Mutating a minibinder against a RodZ-like C-terminal domain

The target was the cytoskeleton protein RodZ-like C-terminal domain-containing protein from Rhodospirillaceae.

Target sequence: MLAAQGEARVVLRATSDSWILLRRNGALVVRRLLRKGDVYAVPDAEGLTLSVNESGGVEVYVDGRRASGGGGRNGIHLDPNRLKSGH

Starting binder sequence: SEELKKEFEEFEKEISEVFDFLIKNPNKIDFVLKMYKGEESPFKPVVNKLTKFLQGLKKKGLSKKEIKKALKKFKPKMKKFIRKEAKKKLAQ

Structure prediction before any mutation:
């Protein structure tokens, strides 16, 4: 269980080396290589979508609990309430 | 500025990592194109050159082997181009 750090309710954990893209309203906000084991806090996750180069390379946590149903790799919504509902 | 110089050095490192990634994963060209879509920074001339190269590879219908060979050949040309663009921007 990964605890939220500071203001971040959403945290990403790389299970393999993964390029991540975070977009808000179609605009790229983050482009970053996460190495296996890296933890990346997403402090303002509302309206963000996540794209990953490989399905399953990144785990998404919301409020310290792993989000289910995030098996895709394109356009995963990171809104905390959407993650909790399985969307 | 010294900040801009450091940004170009970090960008060159990023581009090197992208090339190494594509050499190992030649089927991921579309993902890399997505990485740089809409770039609006001092790096735009570099992004344009990278995008043009990758789109050209897609059009040719190359095998994985041929794509890897082209990437290995172009990578040093791209790094040289980044250094040239950095010098140009820092002289302004």
């Amino acid at each position: 269980m990964l605890a939220a750090q500071g203001e971040a309710r959403v945290v990403l954990r790389a299970t393999s080396d993964s390029w991540i893209l975070l977009r808000r309203n179609g605009a790229l906000v983050v482009r970053r290589l996460l190495r296996k084991g890296d933890v990346y806090a997403v402090p303002d996750a509302e309206g963000l979508t996540l794209s990953v180069n490989e399905s399953g390379g990144v785990e998404v946590y919301v409020d310290g609990r792993r989000a289910s149903g995030g098996g895709g790799r394109n356009g995963i919504h990171l809104d905390p309430n959407r993650l909790k509902s399985g969307h | 500025s010294e900040e801009l110089k450091k940004e170009f050095e970090e960008f060159e490192k990023e581009i090197s990592e992208v090339f190494d990634f594509l050499i190992k994963n030649p089927n991921k060209i579309d993902f890399v194109l997505k990485m740089y879509k809409g770039e609006e920074s001092p790096f735009k001339p570099v992004v344009n050159k990278l995008t043009k190269f990758l789109q050209g590879l897609k059009k040719k219908g190359l095998s994985k082997k041929e794509i890897k060979k082209a990437l290995k050949k172009f990578k040093p040309k791209m790094k040289k181009f980044i250094r040239k663009e950095a010098k140009k921007k820092l002289a302004q």

All structures and outcomes here were computed rather than measured, with each effect judged by comparing the scores of predicted interfaces.

Step 1. The mutation F21K was inferior by the score, and the starting design remained the parent sequence. Phe21, on the binder's first helix, had rested against Trp19 and Asn53 of the target. With lysine there, the model could not place the binder reliably, so no new contacts could be read. A flexible, charged side chain was probably a poor substitute for a flat, nonpolar ring beside the target's tryptophan.

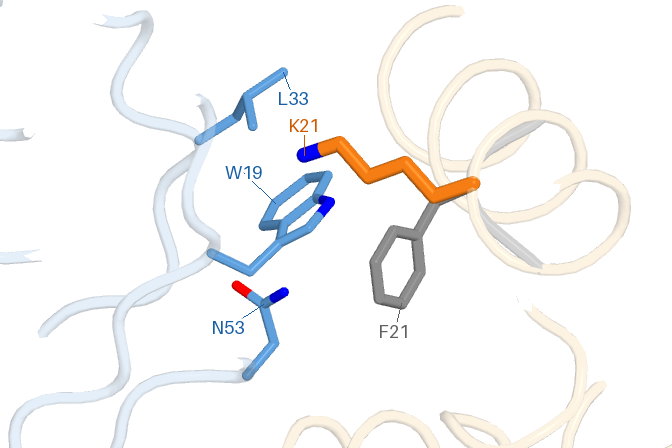
F21K overlaid on the parent's pose near target Trp19, Leu33 and Asn53, with the old side chain in gray, the new one in orange and target residues in blue. The close-ups each come from a single predicted structure, whose polar contacts are dashed; some don't hold up in repeat predictions, and the text doesn't count them.

Step 2. Together, E14D, V18Q and K28D came out behind in the prediction and were dropped. On the first helix, Glu14 and Val18 had both touched target Trp19, and Glu14 had formed a salt bridge with target Arg31. Lys28, on the second helix, had hydrogen-bonded to the backbone of target Asn53 and paired with Glu54, while lying close to the like charge of Arg73. The variant had no dependable pose. Aspartate shortens the reach of glutamate, and glutamine puts a polar group where valine offers hydrocarbon, but this step could not separate the three mutations.

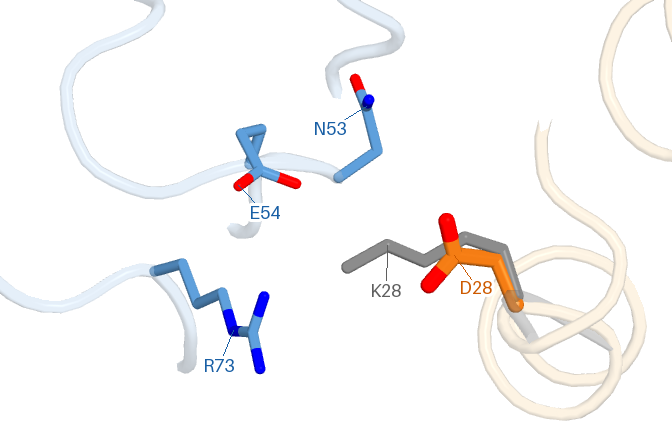
K28D overlaid on the parent's pose, with target Asn53, Glu54 and Arg73.

Step 3. K28D on its own was predicted to improve binding greatly, and the variant became the parent sequence. Asp28 lay against target Asn53 and hydrogen-bonded to it. The salt bridge to target Glu54 disappeared, as did a hydrogen bond from the binder's Lys34 backbone to target Arg23, but so did the positive charge next to target Arg73. Relief of that repulsion may have outweighed the lost bonds. The result also suggested that the setback in step 2 came from E14D, V18Q or both.

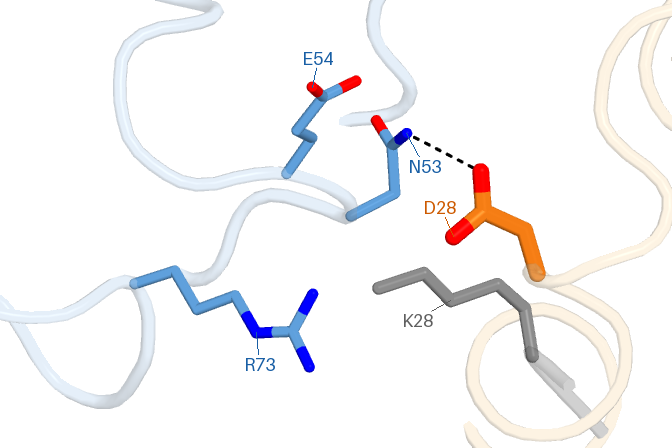
K28D with target Asn53, Glu54 and Arg73.

Step 4. The combination of F31M, Y36L and E39P was far inferior by the score and was not kept. Phe31, on the second helix, had been nestled among target Trp19, Leu21, Ser51, Val52 and Asn53. Tyr36 had leaned on target Arg31, and Glu39, in the following loop, had formed a salt bridge with that arginine. No trustworthy complex emerged for the variant. It lacked two aromatic rings and an acidic group, and its proline restricted the loop backbone, so any of these changes could have contributed.

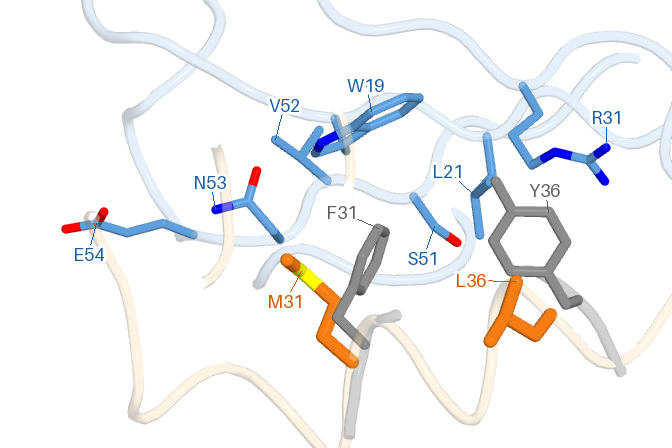
F31M and Y36L overlaid on the parent's pose, with target residues including Trp19, Leu21, Arg31 and Val52.

Step 5. F31Y was predicted to impair binding, leaving the parent sequence unchanged. Tyr31 kept most of the phenylalanine's neighbors and formed hydrogen bonds to the backbone of target Trp19 and Ser51. Elsewhere, the binder's Glu14 picked up contact with Trp19, while Asp28 stopped packing against target Asn53. The extra bonds did not translate into a better interface. A buried hydroxyl must give up its water and needs room, and those costs may have exceeded the return at a site that phenylalanine already filled well.

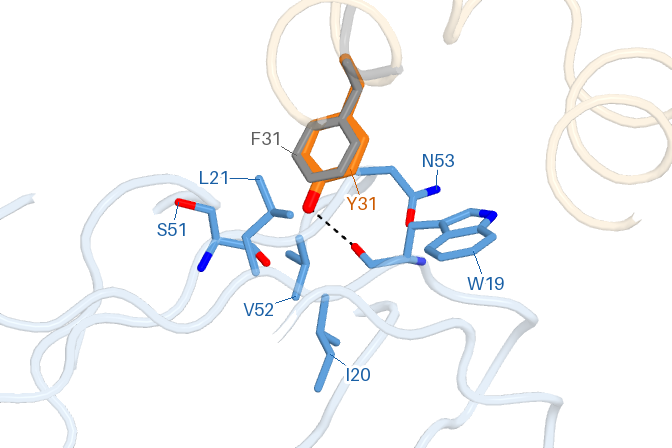
F31Y with target Trp19, Leu21, Ser51, Val52 and Asn53.

Step 6. With D28A, the design came out ahead in the prediction and replaced the parent sequence. Ala28 made no lasting contact with the target, giving up the aspartate's hydrogen bond and packing with Asn53, while the binder's Phe21 gained contact with target Leu33. The aspartate's interactions were therefore dispensable, which suggested that step 3 had mainly benefited from removing lysine. Alanine favors helices and carries no charge to conflict with either Arg73 or Glu54 of the target, and it may have let the binder settle more comfortably.

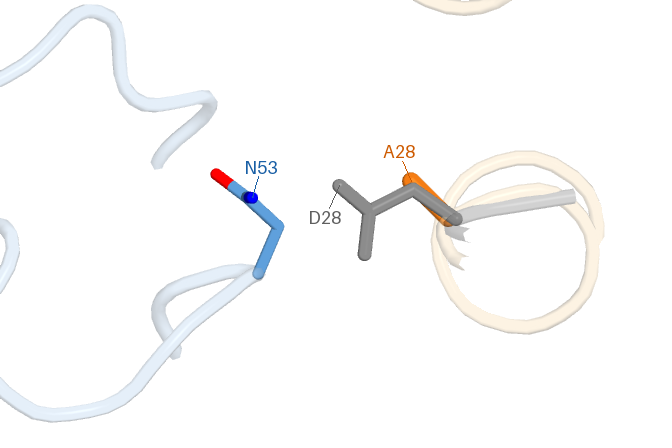
D28A with target Asn53.

Step 7. F81A left the score essentially unchanged and was not adopted at this step. Position 81 lay on the binder's fourth helix, where neither phenylalanine nor alanine engaged the target consistently. Removing a large ring away from the binding surface apparently mattered little to the modelled interface, although this said little about the stability of the binder's own fold.

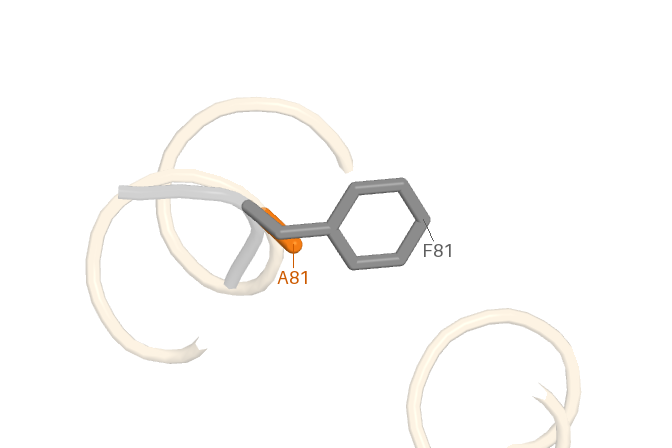
F81A, with no target residue close enough to be drawn.

Step 8. V18F, K34H and M35L were jointly predicted to impair binding severely, and the parent sequence was retained. Val18 had touched target Trp19, and Lys34 had lain along target Leu21 and hydrogen-bonded to Asn74. Met35 had contacted target Trp19, Leu21 and Arg31, with its backbone also hydrogen-bonded to that arginine. The variant's placement was too uncertain to interpret. A bulkier residue at 18 or a branched one at 35 might have crowded the tryptophan, and histidine lacks lysine's reach, but none of these effects was isolated.

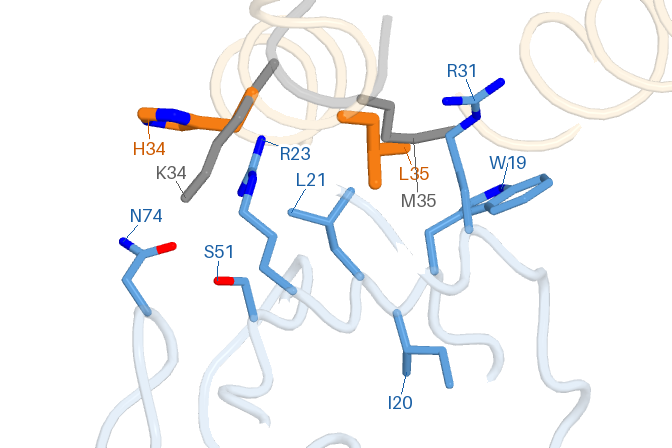
M35L and K34H with target residues including Trp19, Leu21, Arg31 and Asn74.

Step 9. Y36A fell far behind in the prediction and was discarded. Tyr36, on the second helix, had packed against target Arg31, whereas alanine had no stable contact with the target. The hydrogen bond from the binder's Met35 backbone to Arg31 also vanished, along with the contact between binder Glu17 and target Leu33. Binder Glu14 gained packing against Arg31, which did not compensate. An aromatic ring offers a broad surface for an arginine side chain, and Tyr36 may have held this one in position for its other partners.

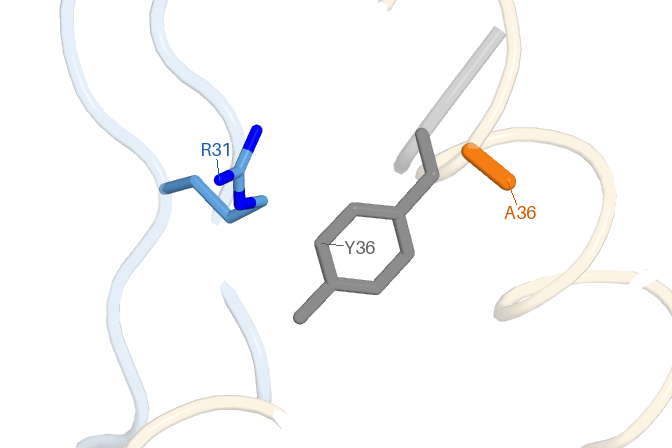
Y36A with target Arg31.

Step 10. The variant carrying K34F, K79L and F81A was superior by the score, and all three mutations passed into the parent sequence. Phe34 kept the lysine's contact with target Leu21 and traded the hydrogen bond to Asn74 for packing against target Arg23 and Arg73. The binder's Phe31 and Met35 no longer touched Leu21. Positions 79 and 81, on the fourth helix, stayed clear of the target before and after, and F81A alone had been neutral. K34F was thus the likeliest source of the gain, plausibly by replacing a positive charge near arginines with a ring they could lie against, although it was never tested apart from the other two.

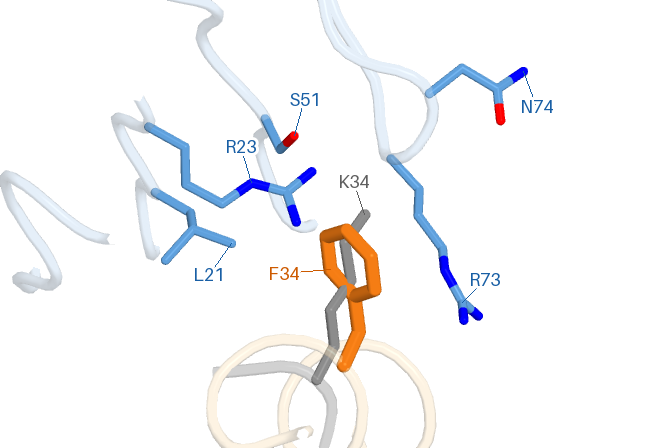
K34F with target Leu21, Arg23, Ser51, Arg73 and Asn74.

Step 11. The score ranked V18L, F31L and F34R, taken together, as far inferior, so none was carried forward. In the parent sequence, Val18 had met target Trp19, Phe31 had sat among target Trp19, Ser51, Val52, Asn53 and Arg73, and Phe34 had covered target Leu21, Arg23 and Arg73. The model found no convincing arrangement for the variant. Both rings were gone, and a positive charge had returned near the target's arginines. Either change was a plausible cause, and the part played by the larger residue at 18 was unknown.

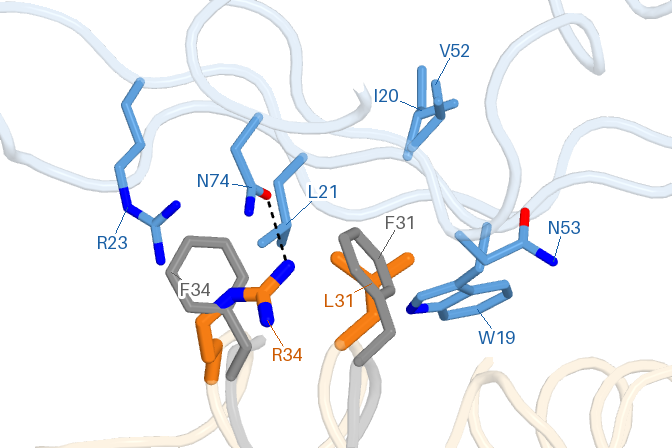
F31L and F34R with target residues including Trp19, Leu21, Arg23 and Asn53.

Step 12. K59S came out about level in the prediction, and the parent sequence kept its lysine. Neither side chain at this position on the third helix made a persistent contact with the target. Unlike the lysines originally at 28 and 34, this one lay away from the interface, which probably explained why its charge made little difference.

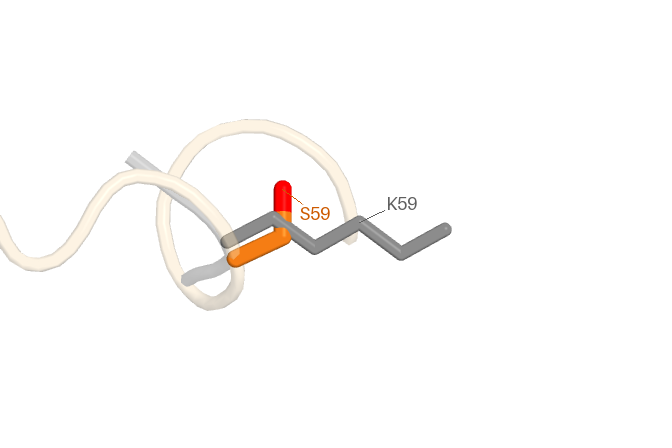
K59S, with no target residue close enough to be drawn.

Step 13. A large loss of binding was predicted for F21Y, which was not retained. Phe21 had packed against target Asp17, Trp19, Leu33 and Asn53. Tyrosine added a hydrogen bond to Asn53 and kept these neighbors except for Leu33. On the second helix, Met35 regained contact with target Leu21, but Phe34 lost contact with target Arg73. Accommodating the hydroxyl may have shifted the ring and the surrounding interface. As at position 31, a new hydrogen bond accompanied a poorer outcome, and together with F21K this pointed to a preference for a nonpolar residue at 21.

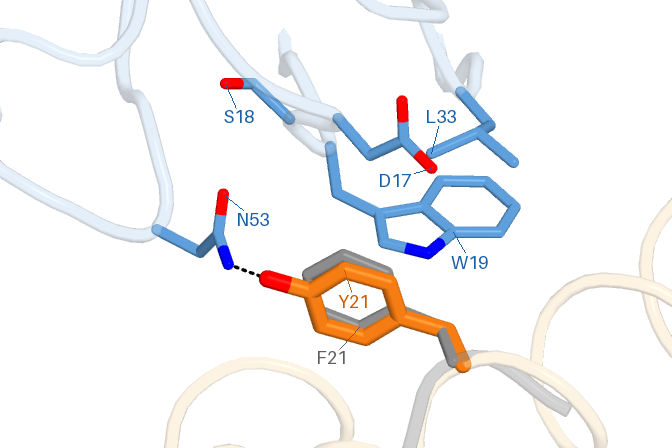
F21Y with target Asp17, Ser18, Trp19, Leu33 and Asn53.

Step 14. F31L alone was far inferior by the score, and the parent sequence stood. Phe31 had spanned the surface formed by target Trp19, Ser51, Val52, Asn53 and Arg73, and with leucine the binder no longer had a well-defined position. Leucine is nonpolar but smaller and not flat, so the site appeared to need the ring's shape as well as its hydrophobicity. This mutation could by itself have accounted for step 11, leaving the separate effects of V18L and F34R unresolved.

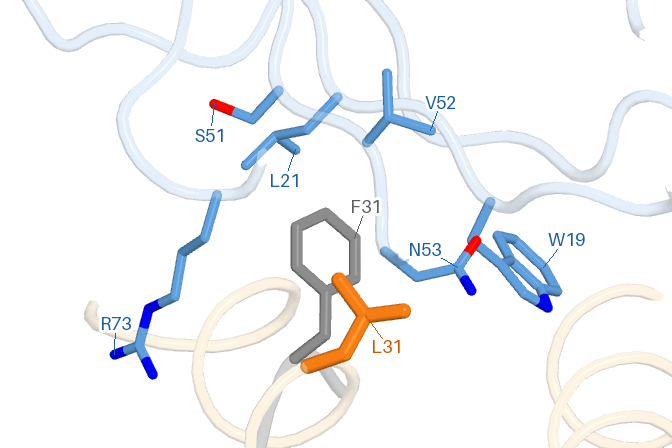
F31L overlaid on the parent's pose, with target residues including Trp19, Val52, Asn53 and Arg73.

Step 15. M35Q came out far behind in the prediction and was set aside. Met35 had packed against target Trp19 and Arg31 and hydrogen-bonded to the latter through its backbone. The glutamine variant could not be positioned with confidence. Glutamine is similar in length and could in principle make the same backbone bond, so the likely problem was a polar amide replacing methionine's nonpolar end beside the tryptophan.

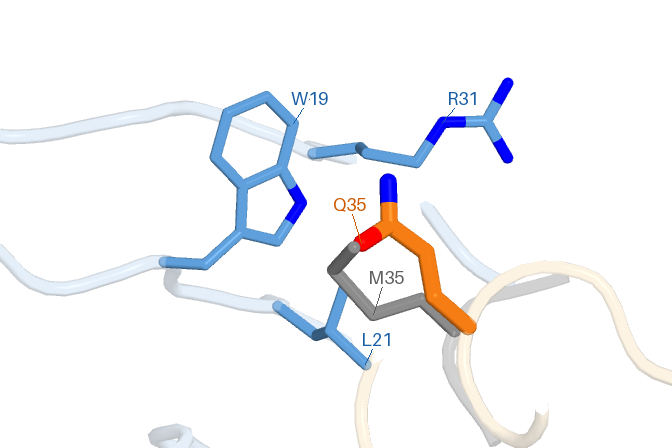
M35Q with target Trp19, Leu21 and Arg31.

Step 16. Combining E14W, F31R and Y36Q was predicted to impair binding sharply, and the parent sequence was kept. Glu14 had touched target Trp19 and paired with target Arg31, Phe31 had filled the site beside Trp19, and Tyr36 had supported Arg31. No reliable pose was obtained. The mutations removed a salt-bridging acid and two rings that had each proved sensitive to substitution, and introduced a positive charge at a position near target Arg73. Their individual shares could not be determined.

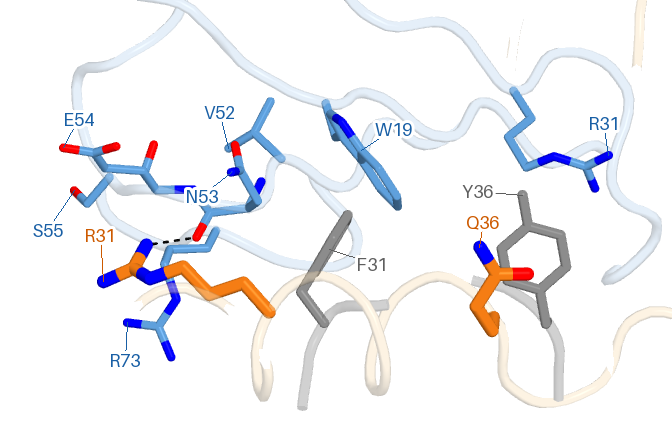
F31R and Y36Q with target residues including Trp19, Arg31, Asn53 and Arg73.

The best design overall was the one from step 10, which differed from the start by K28A, K34F, K79L and F81A. It was far superior to the starting design by the score, and its interface was predicted with confidence.

Final binder sequence: SEELKKEFEEFEKEISEVFDFLIKNPNAIDFVLFMYKGEESPFKPVVNKLTKFLQGLKKKGLSKKEIKKALKKFKPKMLKAIRKEAKKKLAQ

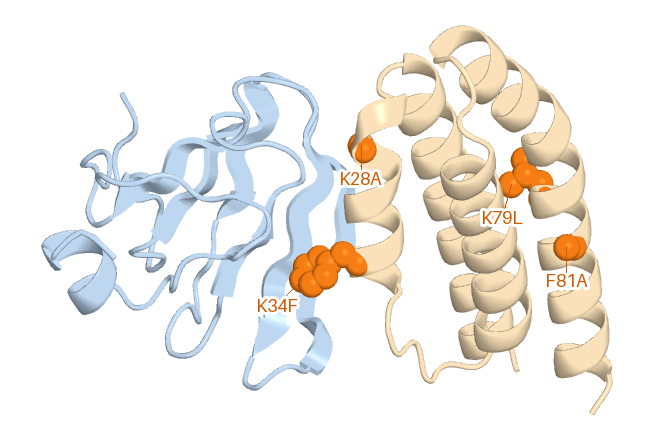
The whole final complex, with the target in pale blue, the binder in pale orange and the side chains that differ from the start as orange spheres.

For this target, the predictions favored a largely nonpolar surface on the binder's first two helices, wrapped around target Trp19. Val18, Phe21, Phe31 and Met35 formed its center. Phenylalanine was preferred to tyrosine or lysine at 21 and to tyrosine or leucine at 31, and methionine to glutamine at 35. Around this center, the target's arginines were met by rings and acids: Tyr36, Glu14 and Glu39 at Arg31, Glu17 at Arg35, and Phe34 at Arg23 and Arg73. Of these, only Tyr36 was tested alone, so the support for the others was less direct. Position 28 did best as a small, neutral alanine, while positions 59 and 81, away from the target, tolerated the substitutions tried. The predictions argued against positive charge near target Arg73, against losing the rings at 21, 31 and 36, and against adding polar groups to the nonpolar center, even when they formed new hydrogen bonds.